# Redesigning a nanobody against a HicB family antitoxin

The target was a toxin-antitoxin system HicB family antitoxin from a Cloacimonadota bacterium.

Target sequence: MFKYKVEVNWSEEDHTFIANVPELKGCKTHGSTPIEAMEMAQDAIDGYIEMLKNLGDPVPTPLSVKDCSGRVTIRMKPNLHRDLINQAEVEGLSLNEYMIKNLKVKNDSRV

Starting nanobody, numbered sequentially like the target: QVQLVESGGGLVQPGRSLRLSCAASGYPLSFSYAAWYRQAPGKQRELVASIFNEEKIAYADSVKGRFTISRDNGKNTVYLQMNSLKPEDTAVYYCNVGARRYWGQGTQVTVSS

This is the structural model for those sequences.
Amino acid sequence: MFKYKVEVNWSEEDHTFIANVPELKGCKTHGSTPIEAMEMAQDAIDGYIEMLKNLGDPVPTPLSVKDCSGRVTIRMKPNLHRDLINQAEVEGLSLNEYMIKNLKVKNDSRV
Amino acid sequence: QVQLVESGGGLVQPGRSLRLSCAASGYPLSFSYAAWYRQAPGKQRELVASIFNEEKIAYADSVKGRFTISRDNGKNTVYLQMNSLKPEDTAVYYCNVGARRYWGQGTQVTVSS
């Protein structure tokens, strides 16, 4: 049973559907239909996990089940820290508010 | 229909070599996990070697340095080169693909003086 993200896309180059598991580097398979590709992804994930165990490598915790506190400590160069303080003051925000306002998750909304 | 056919087993003397082959039909080996397992009489089936891609290859400690797993994409075949064979290597060897989903019928390897 897997809880990893699975992405299924048509590959024009390969003329098949590719199922990719981005949380498991190099874990992918394919199928002639999207449903087949997704079904094969279960086998690929199981095999990838078995391989990690065989190698003695840690099995990644799926992101969907990770606990996220919302707290993080960031270390940065002093000049960047100063620039962020100054910019936050210009906009009338706390440093934390300014940083949150300007942080973006780069994602592919076109999938 | 997925079919796996193992070949290359036999009776050999200690210190000799064998090459096992697993020819697959109905399942392209270039895309995922393939492995060799073995089962000696009275023992549980154990992993011998596995390959996910050329960067992820694993061996049981008892066979490291003596056995090599490989894949030929053009022949859709997985190999196990077994060198410096020992009596402890005596077992039925099984090919597995699809993360334990598909198994061959096995090929007997017997190492005896």
């Amino acid at each position: 049973m897997f809880k990893y993200k699975v992405e299924v896309n048509w590959s024009e180059e390969d003329h098949t559907f590719i199922a990719n598991v981005p949380e498991l580097k190099g874990c992918k398979t394919h199928g002639s239909t999207p449903i087949e590709a997704m079904e094969m992804a279960q086998d690929a994930i199981d095999g990838y996990i078995e391989m990690l165990k065989n190698l003695g490598d840690p099995v990644p915790t799926p992101l969907s089940v990770k606990d996220c506190s919302g707290r993080v400590t960031i270390r940065m160069k002093p000049n960047l820290h100063r620039d962020l303080i100054n910019q936050a003051e210009v906009e009338g925000l706390s440093l934390n508010e300014y940083m949150i306002k300007n942080l973006k998750v780069k994602n592919d909304s076109r999938v | 229909q997925v079919q796996l056919v193992e070949s290359g087993g036999g009776l050999v003397q200690p210190g000799r070599s064998l090459r096992l082959s697993c020819a697959a039909s109905g399942y392209p080996l270039s895309f995922s996990y393939a492995a060799w397992y073995r089962q000696a009489p009275g023992k549980q089936r154990e992993l011998v070697a596995s390959i996910f891609n050329e960067e992820k290859i694993a061996y049981a400690d008892s066979v490291k340095g003596r056995f090599t797993i490989s894949r030929d994409n053009g022949k859709n075949t997985v190999y196990l080169q077994m060198n410096s064979l020992k009596p402890e290597d005596t077992a039925v060897y099984y090919c597995n693909v699809g993360a334990r989903r598909y198994w061959g019928q096995g090929t007997q390897v017997t190492v005896s003086s």

All structures and binding effects described here were computed rather than measured.

## CDR contacts along the target helix

The first mutant was S50M+A58K+A99L. In the nanobody's CDR2, S50 had hydrogen-bonded to target N54 and A58 had rested against target N54 and L55, while A99 in CDR3 had touched target D46. Against the parent sequence, here the starting nanobody, the mutant was predicted to lose on binding. It could not be placed reliably on the target, perhaps because long side chains had replaced small ones close to the helix.

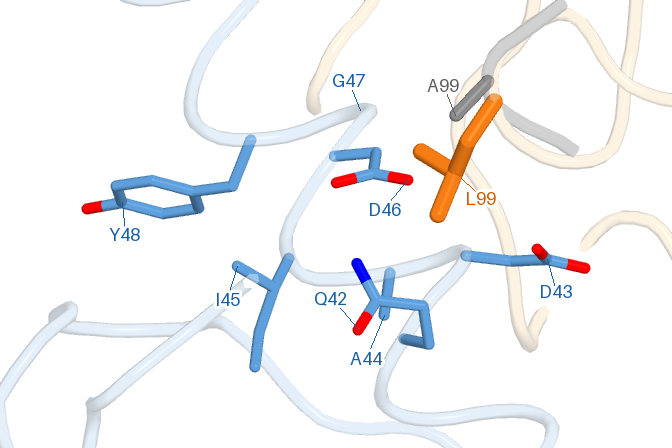
A99L is overlaid on the parent's pose near target D43, D46 and G47, with the old side chain gray, the new one orange and target residues blue. Each close-up shows one of several predicted models, with close polar atoms joined by dashes; the discussion ignores those that don't recur across predictions.

In F52Y+I57V+G98N, the main contact residue edited was F52 of CDR2, which had lain against target C27, G47, Y48 and M51. Binder I57 had only grazed target M51 and L55, and binder G98 had no steady partner. The mutant was predicted to associate less readily than the parent, and its placement was uncertain. A tyrosine hydroxyl may be costly in such a nonpolar patch, although the other edits could also have been responsible.

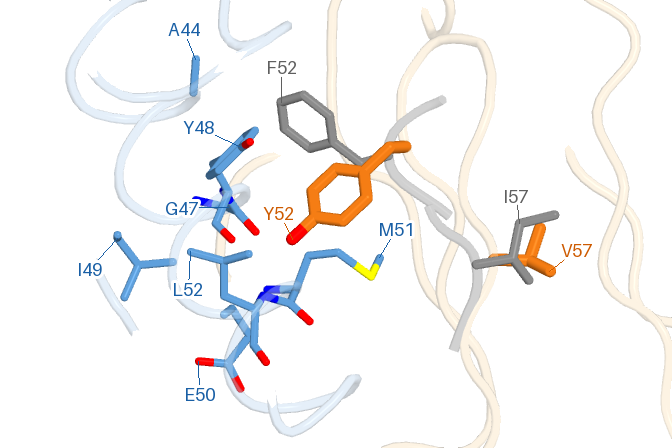
F52Y+I57V is overlaid on the parent's pose beside target G47, Y48 and M51.

F52Y+G98N+R100T repeated two of those edits and replaced R100 of CDR3, which had formed a salt bridge with target E50. With these changes, the complex formed less readily in the model, and no dependable pose emerged. Threonine cannot form that salt bridge, but the shared edits were equally plausible causes.

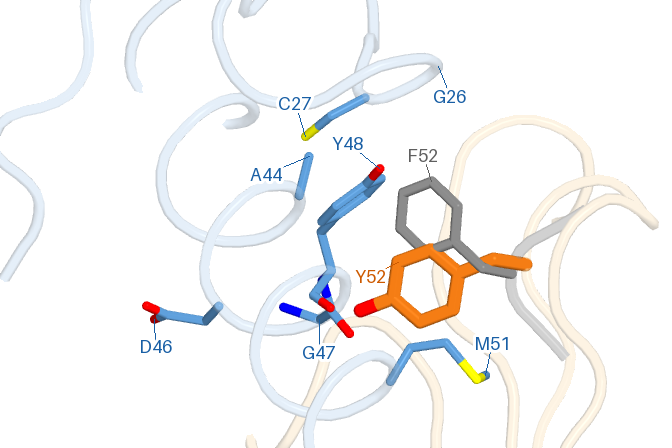
F52Y is overlaid on the parent's pose among target C27, G47, Y48 and M51.

F31Y+Y33W+F52L+G98Y changed binder G98 and three aromatic residues. In CDR1, F31 had touched target H30 and Y33 had covered target G47, E50 and M51, next to the patch held by binder F52. The prediction was a poorer binder, without a well-defined position. Enlarging one ring and removing its neighbour may have spoiled the fit against the helix.

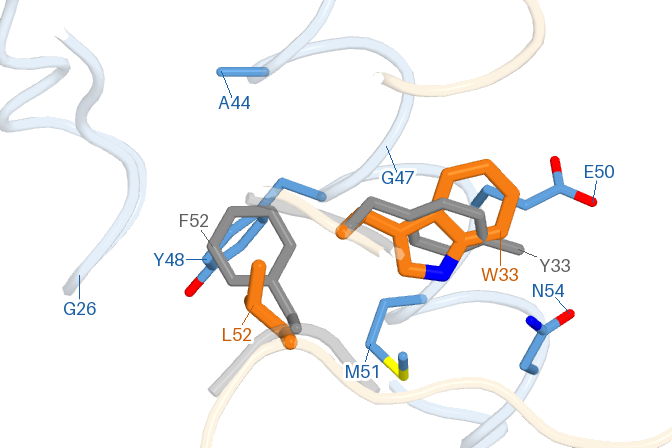
F52L+Y33W is overlaid on the parent's pose near target G47, Y48, E50 and M51.

S50K+N53R+R100Q replaced the binder's partners for target N54 and E50, along with N53 in CDR2, which had brushed target G26. It amounted to a large predicted loss for binding. With no trustworthy pose, the cause remained open, but a long, charged lysine could be hard to accommodate in the space of a serine.

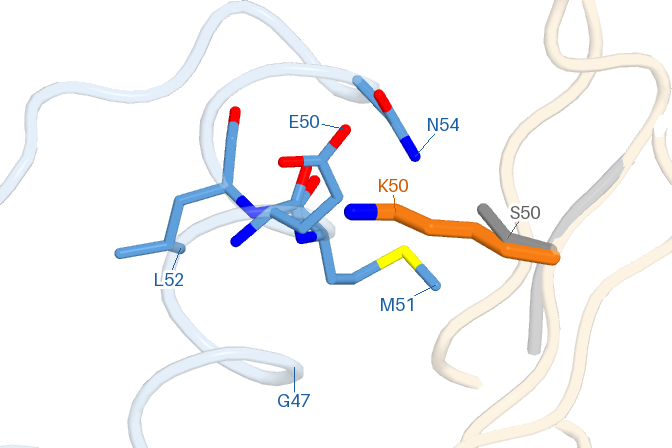
S50K is overlaid on the parent's pose near target M51 and N54.

F31K+Y33E+F52L+A58L removed the rings that had met target H30 and the G47 to M51 stretch, and enlarged the alanine beside target N54 and L55. Against the parent sequence, it was expected to lose on binding, and the model could not settle on a placement. Aromatic surface was gone, and a glutamate at binder position 33 might also have been repelled by target E50.

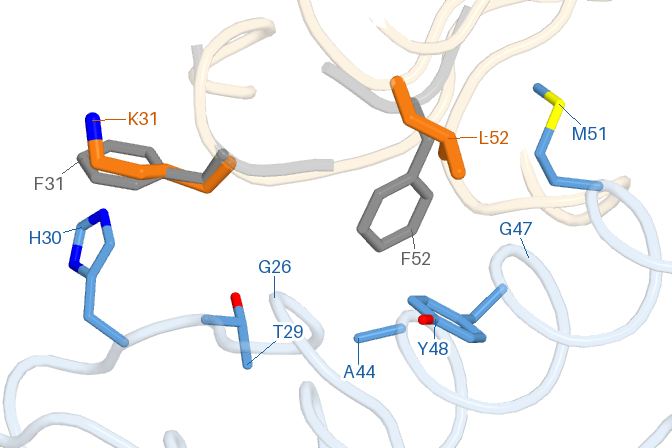
F52L+F31K is overlaid on the parent's pose near target H30, Y48 and M51.

## Aromatic residues and their neighbours

Y33W alone changed the tyrosine lying over target G47, E50 and M51. This mutant was predicted to associate less readily than the parent, and it had no reliable pose. A glycine leaves a shallow hollow on a helix where a ring can lie, and the larger indole may not have fitted this one. The edit could thus have contributed to the result for F31Y+Y33W+F52L+G98Y.

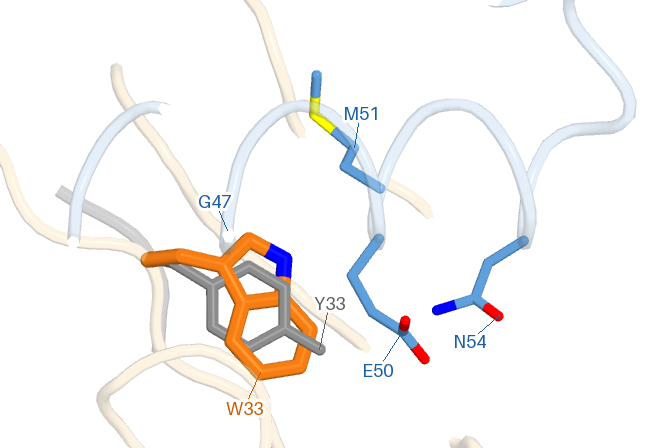
Y33W is shown with target G47, E50, M51 and N54.

F31Y+A99S+R101H altered the binder's contacts with target H30 and D46 and replaced R101 of CDR3, which had formed a salt bridge with target D43. The modelled complex formed less readily, and its geometry was uncertain. Histidine is shorter than arginine and mostly uncharged, so a lost ion pair was one possible cause.

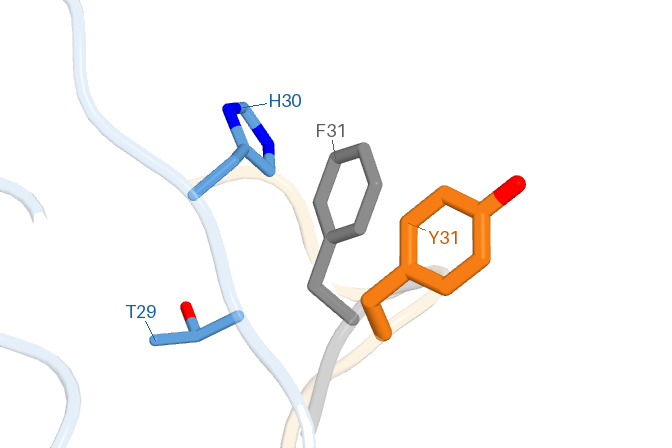
F31Y is overlaid on the parent's pose beside target T29 and H30.

Y33K put a flexible, positive side chain in place of the ring over target G47, E50 and M51. It was predicted to be a worse binder and could not be positioned with confidence, despite the chance of pairing with target E50. Since tryptophan had also lost ground, the site seemed to favor a flat ring of about tyrosine's size.

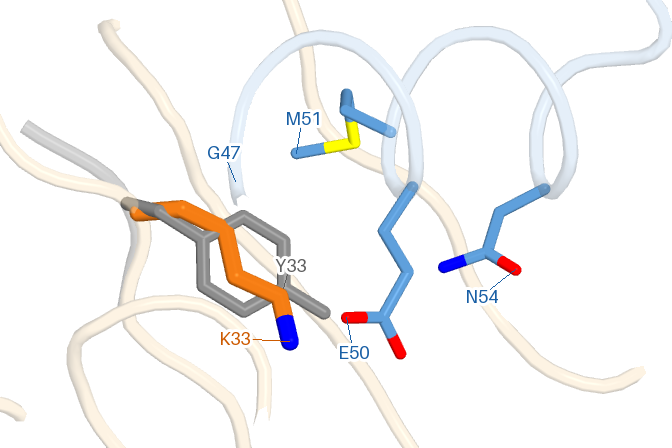
Y33K is shown with target G47, E50, M51 and N54.

F31Q+F52W+A99Y changed the residues that had touched target H30, the patch around target Y48, and target D46, respectively. The predicted effect on binding was about neutral, so the parent sequence was kept. The nanobody had shifted, with W52 against target A44, G47, Y48 and M51, Y99 against target D43, A44 and G47, and Q31 only skimming target G26 and K28. Binder N53 gained a hydrogen bond to the backbone of target K25, and binder K56 a salt bridge with target D57. Binder Y33 lost its hold on the helix, so the new contacts apparently just offset the old.

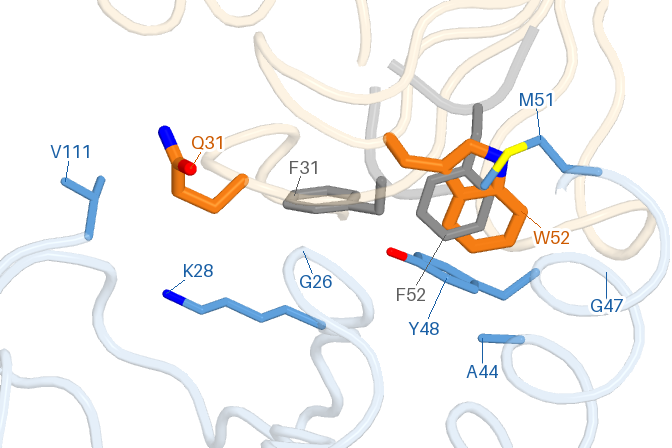
F52W+F31Q is shown with target G26, K28, A44, G47, Y48 and M51.

## Position 56 and the surrounding contacts

In Y27K+Y33W+K56R+R101Q, binder Y27 of CDR1 had touched target M40, and K56 of CDR2 had lain along target Y48, M51 and L55. Binder Y33 had covered the helix at target G47, and binder R101 had paired with target D43. Against the parent sequence, the mutant was predicted to lose on binding, and no clear pose was found. Y33W had been unfavorable alone, so little could be inferred about the other edits.

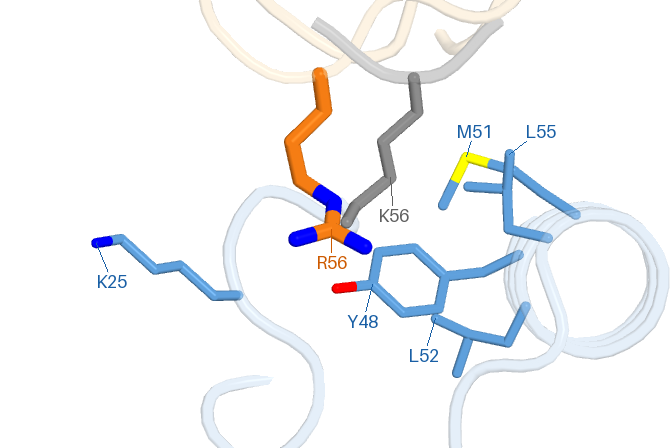
K56R is shown with target Y48, M51, L52 and L55.

K56M alone replaced the lysine lying along target Y48, M51 and L55. The mutant was predicted to associate more readily and became the parent sequence. M56 kept those contacts and reached target L52, while binder S50 gained contact with target M51 and binder F52 lost target C27. Methionine offers much of lysine's reach without the charge, which probably suited this hydrophobic surface.

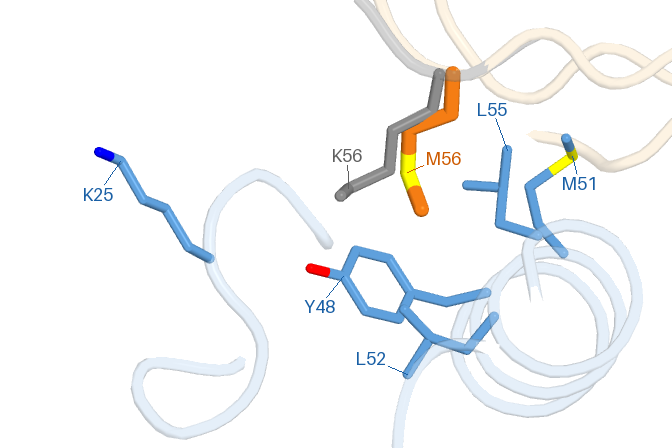
K56M is shown with target Y48, M51, L52 and L55.

Y27F+S50L+F52W+A99L was built on the K56M parent. There, binder Y27 had hydrogen-bonded to target D43, and binder S50 had touched target M51 and hydrogen-bonded to target N54. Binder F52 had met target G47, Y48 and M51, and binder A99 target D46 and E50. After the edits, the complex formed far less readily in the model and had no dependable pose. Two hydrogen-bonding hydroxyls were removed and bulk was added at three sites, any of which may have mattered.

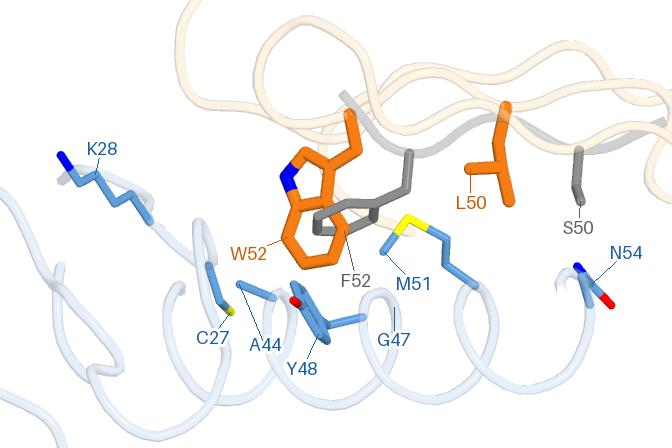
F52W+S50L is shown with target G47, Y48, M51 and N54.

## The CDR1 loop and the rest of the binding face

S30K changed a CDR1 serine that had no steady contact with the target. It was predicted to be a neutral change and was not kept. The lysine found no lasting partner either, which probably explained the tie.

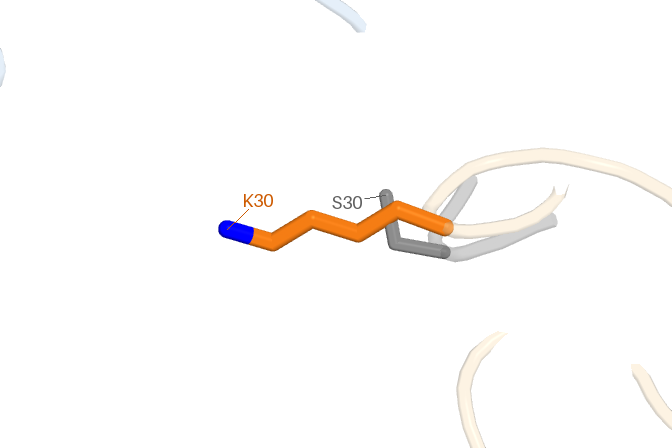
S30K is shown with no target residue close enough to be drawn.

S32T added a methyl group to a CDR1 serine that had only grazed target D43. The model indicated neither gain nor loss for binding, and the parent sequence stood. T32 made no steady contact, suggesting that the faint original one had contributed little.

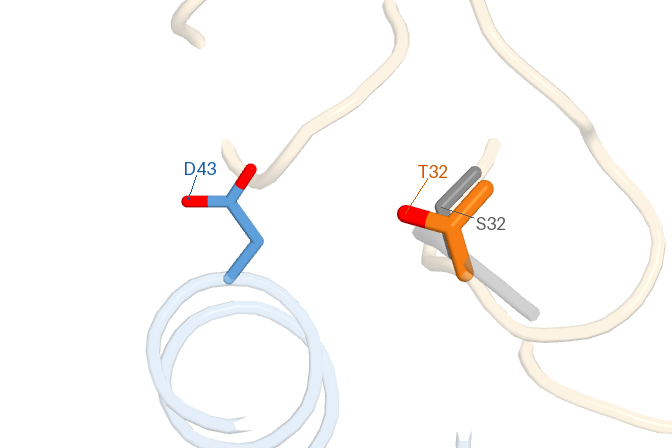
S32T is shown with target D43.

P28T+S30K+S32P moved a proline along CDR1 and reintroduced the lysine. Binder P28 had brushed target M40, binder S32 had brushed target D43, and binder S30 had lacked a partner. Against the parent sequence, the mutant was predicted to win on binding, and all three edits were carried forward. P32 now sat against target A44 and K30 against target H30, while T28 lightly touched target E36 and M40. Binder F52 regained target C27 and binder N53 hydrogen-bonded to the backbone of target K28, although binder F31 left target T29 and H30. Because S30K alone had been neutral, the proline changes may have reshaped the loop and brought the lysine within reach.

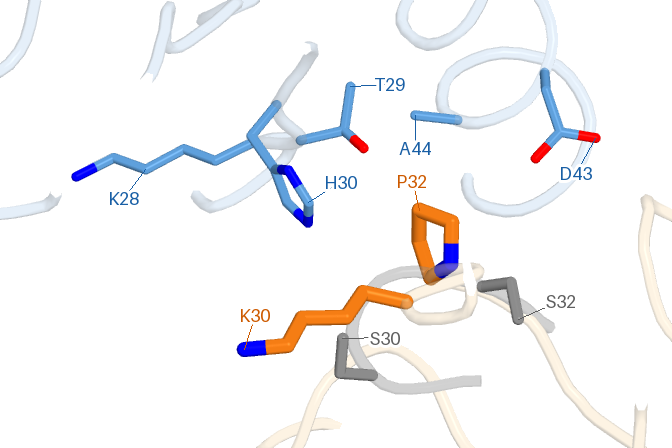
S32P+S30K is shown with target K28, T29, H30, D43 and A44.

S50N slightly enlarged the CDR2 serine that had hydrogen-bonded to target N54. The mutant was predicted to associate less readily than the new parent. N50 lay against target M51 without that hydrogen bond. Binder Y33 also lost a hydrogen bond to target N54, and binder R100 its close packing with target E50, although binder L29 gained target H30 and G31. Even a modest polar replacement appeared to disturb this site, consistent with the losses in mutants carrying methionine, lysine or leucine there.

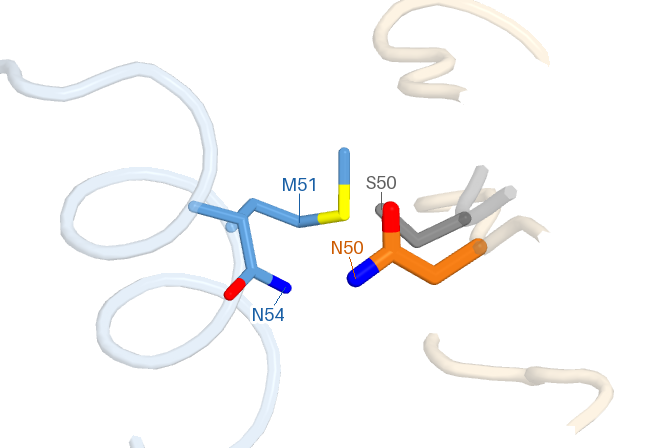
S50N is shown with target M51 and N54.

In Y27I+Y33K+A58R+R101E, binder Y27 had by now no steady contact. Binder Y33 had covered target G47, E50 and M51 and hydrogen-bonded to target N54, binder A58 had touched target N54 and L55, and binder R101 had formed salt bridges with target D43 and D46. With these edits, the modelled complex formed far less readily and could not be reliably arranged. Y33K had already been unfavorable alone, and a glutamate facing the target's aspartates probably added repulsion.

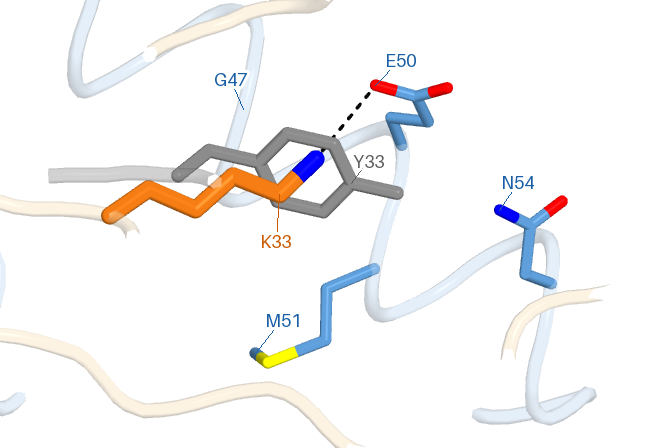
Y33K is shown with target G47, E50, M51 and N54.

Y27D+F31R+N53D+R100H replaced two CDR1 rings, neither of which still had a steady partner. It also replaced binder N53, which had hydrogen-bonded to the backbone of target K28, and binder R100, which had paired with target E50. The prediction was a better binder, and all four edits were kept. R31 lay against target M40 and formed a salt bridge with target D43, and H100 held target E50 through packing and a hydrogen bond. Binder K30 gained a backbone hydrogen bond to target T29 and contacts with target G31 and E36. In contrast, D53 only grazed target G26, and D27 sat near the like charge of target E36. The new CDR1 interactions may have outweighed these drawbacks, but no edit was tested alone.

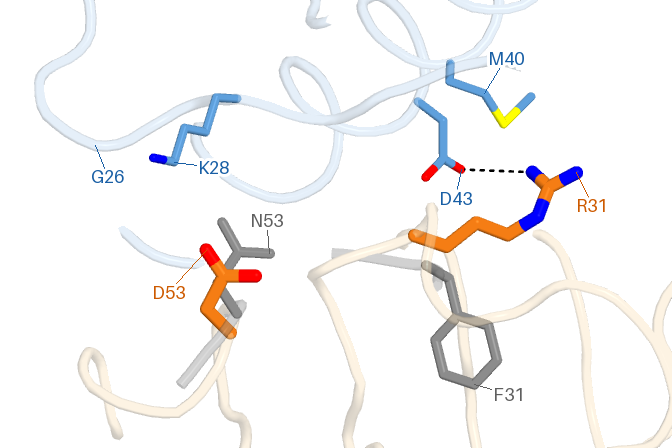
F31R+N53D is shown with target G26, K28, M40 and D43.

## The interface as a whole

The best design was Y27D+P28T+S30K+F31R+S32P+N53D+K56M+R100H. It was predicted to bind far better than the starting nanobody, and its interface was modelled with confidence.

Its sequence was: QVQLVESGGGLVQPGRSLRLSCAASGDTLKRPYAAWYRQAPGKQRELVASIFDEEMIAYADSVKGRFTISRDNGKNTVYLQMNSLKPEDTAVYYCNVGAHRYWGQGTQVTVSS

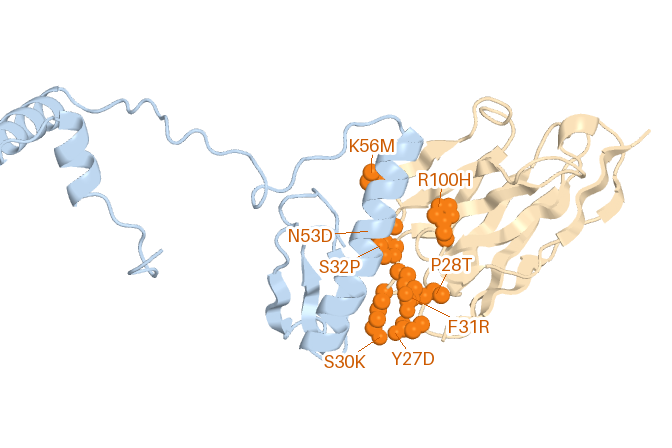
The whole final complex is shown with the target pale blue, the binder pale orange and side chains that differ from the start as orange spheres.

Against this target, the predictions favored an aromatic and hydrophobic center over the helix around target G47, Y48 and M51. Binder Y33 and F52 supplied the rings, and an uncharged methionine at binder position 56 was preferred to lysine. Near target N54, the favored arrangement had hydrogen bonds from binder S50 and Y33, with framework L47 and a small A58 alongside. Binder A99 rested against target D46 and E50.

Around that center, the predictions favored positive or hydrogen-bonding partners for the target's acidic residues. Binder K30 formed a salt bridge with target E36, binder R31 with target D43, and binder R101 with target D43 and D46, while binder H100 hydrogen-bonded to target E50. The CDR1 residues were favored as sets, with binder P32 against target A44, and lysine at position 30 did nothing alone.

The clearest edits to avoid were tryptophan or lysine at binder position 33 and asparagine at position 50. On weaker evidence from combined edits, the predictions also disfavored bulkier residues at positions 50 and 58, tyrosine or leucine at position 52, and loss of the positive charge at position 101.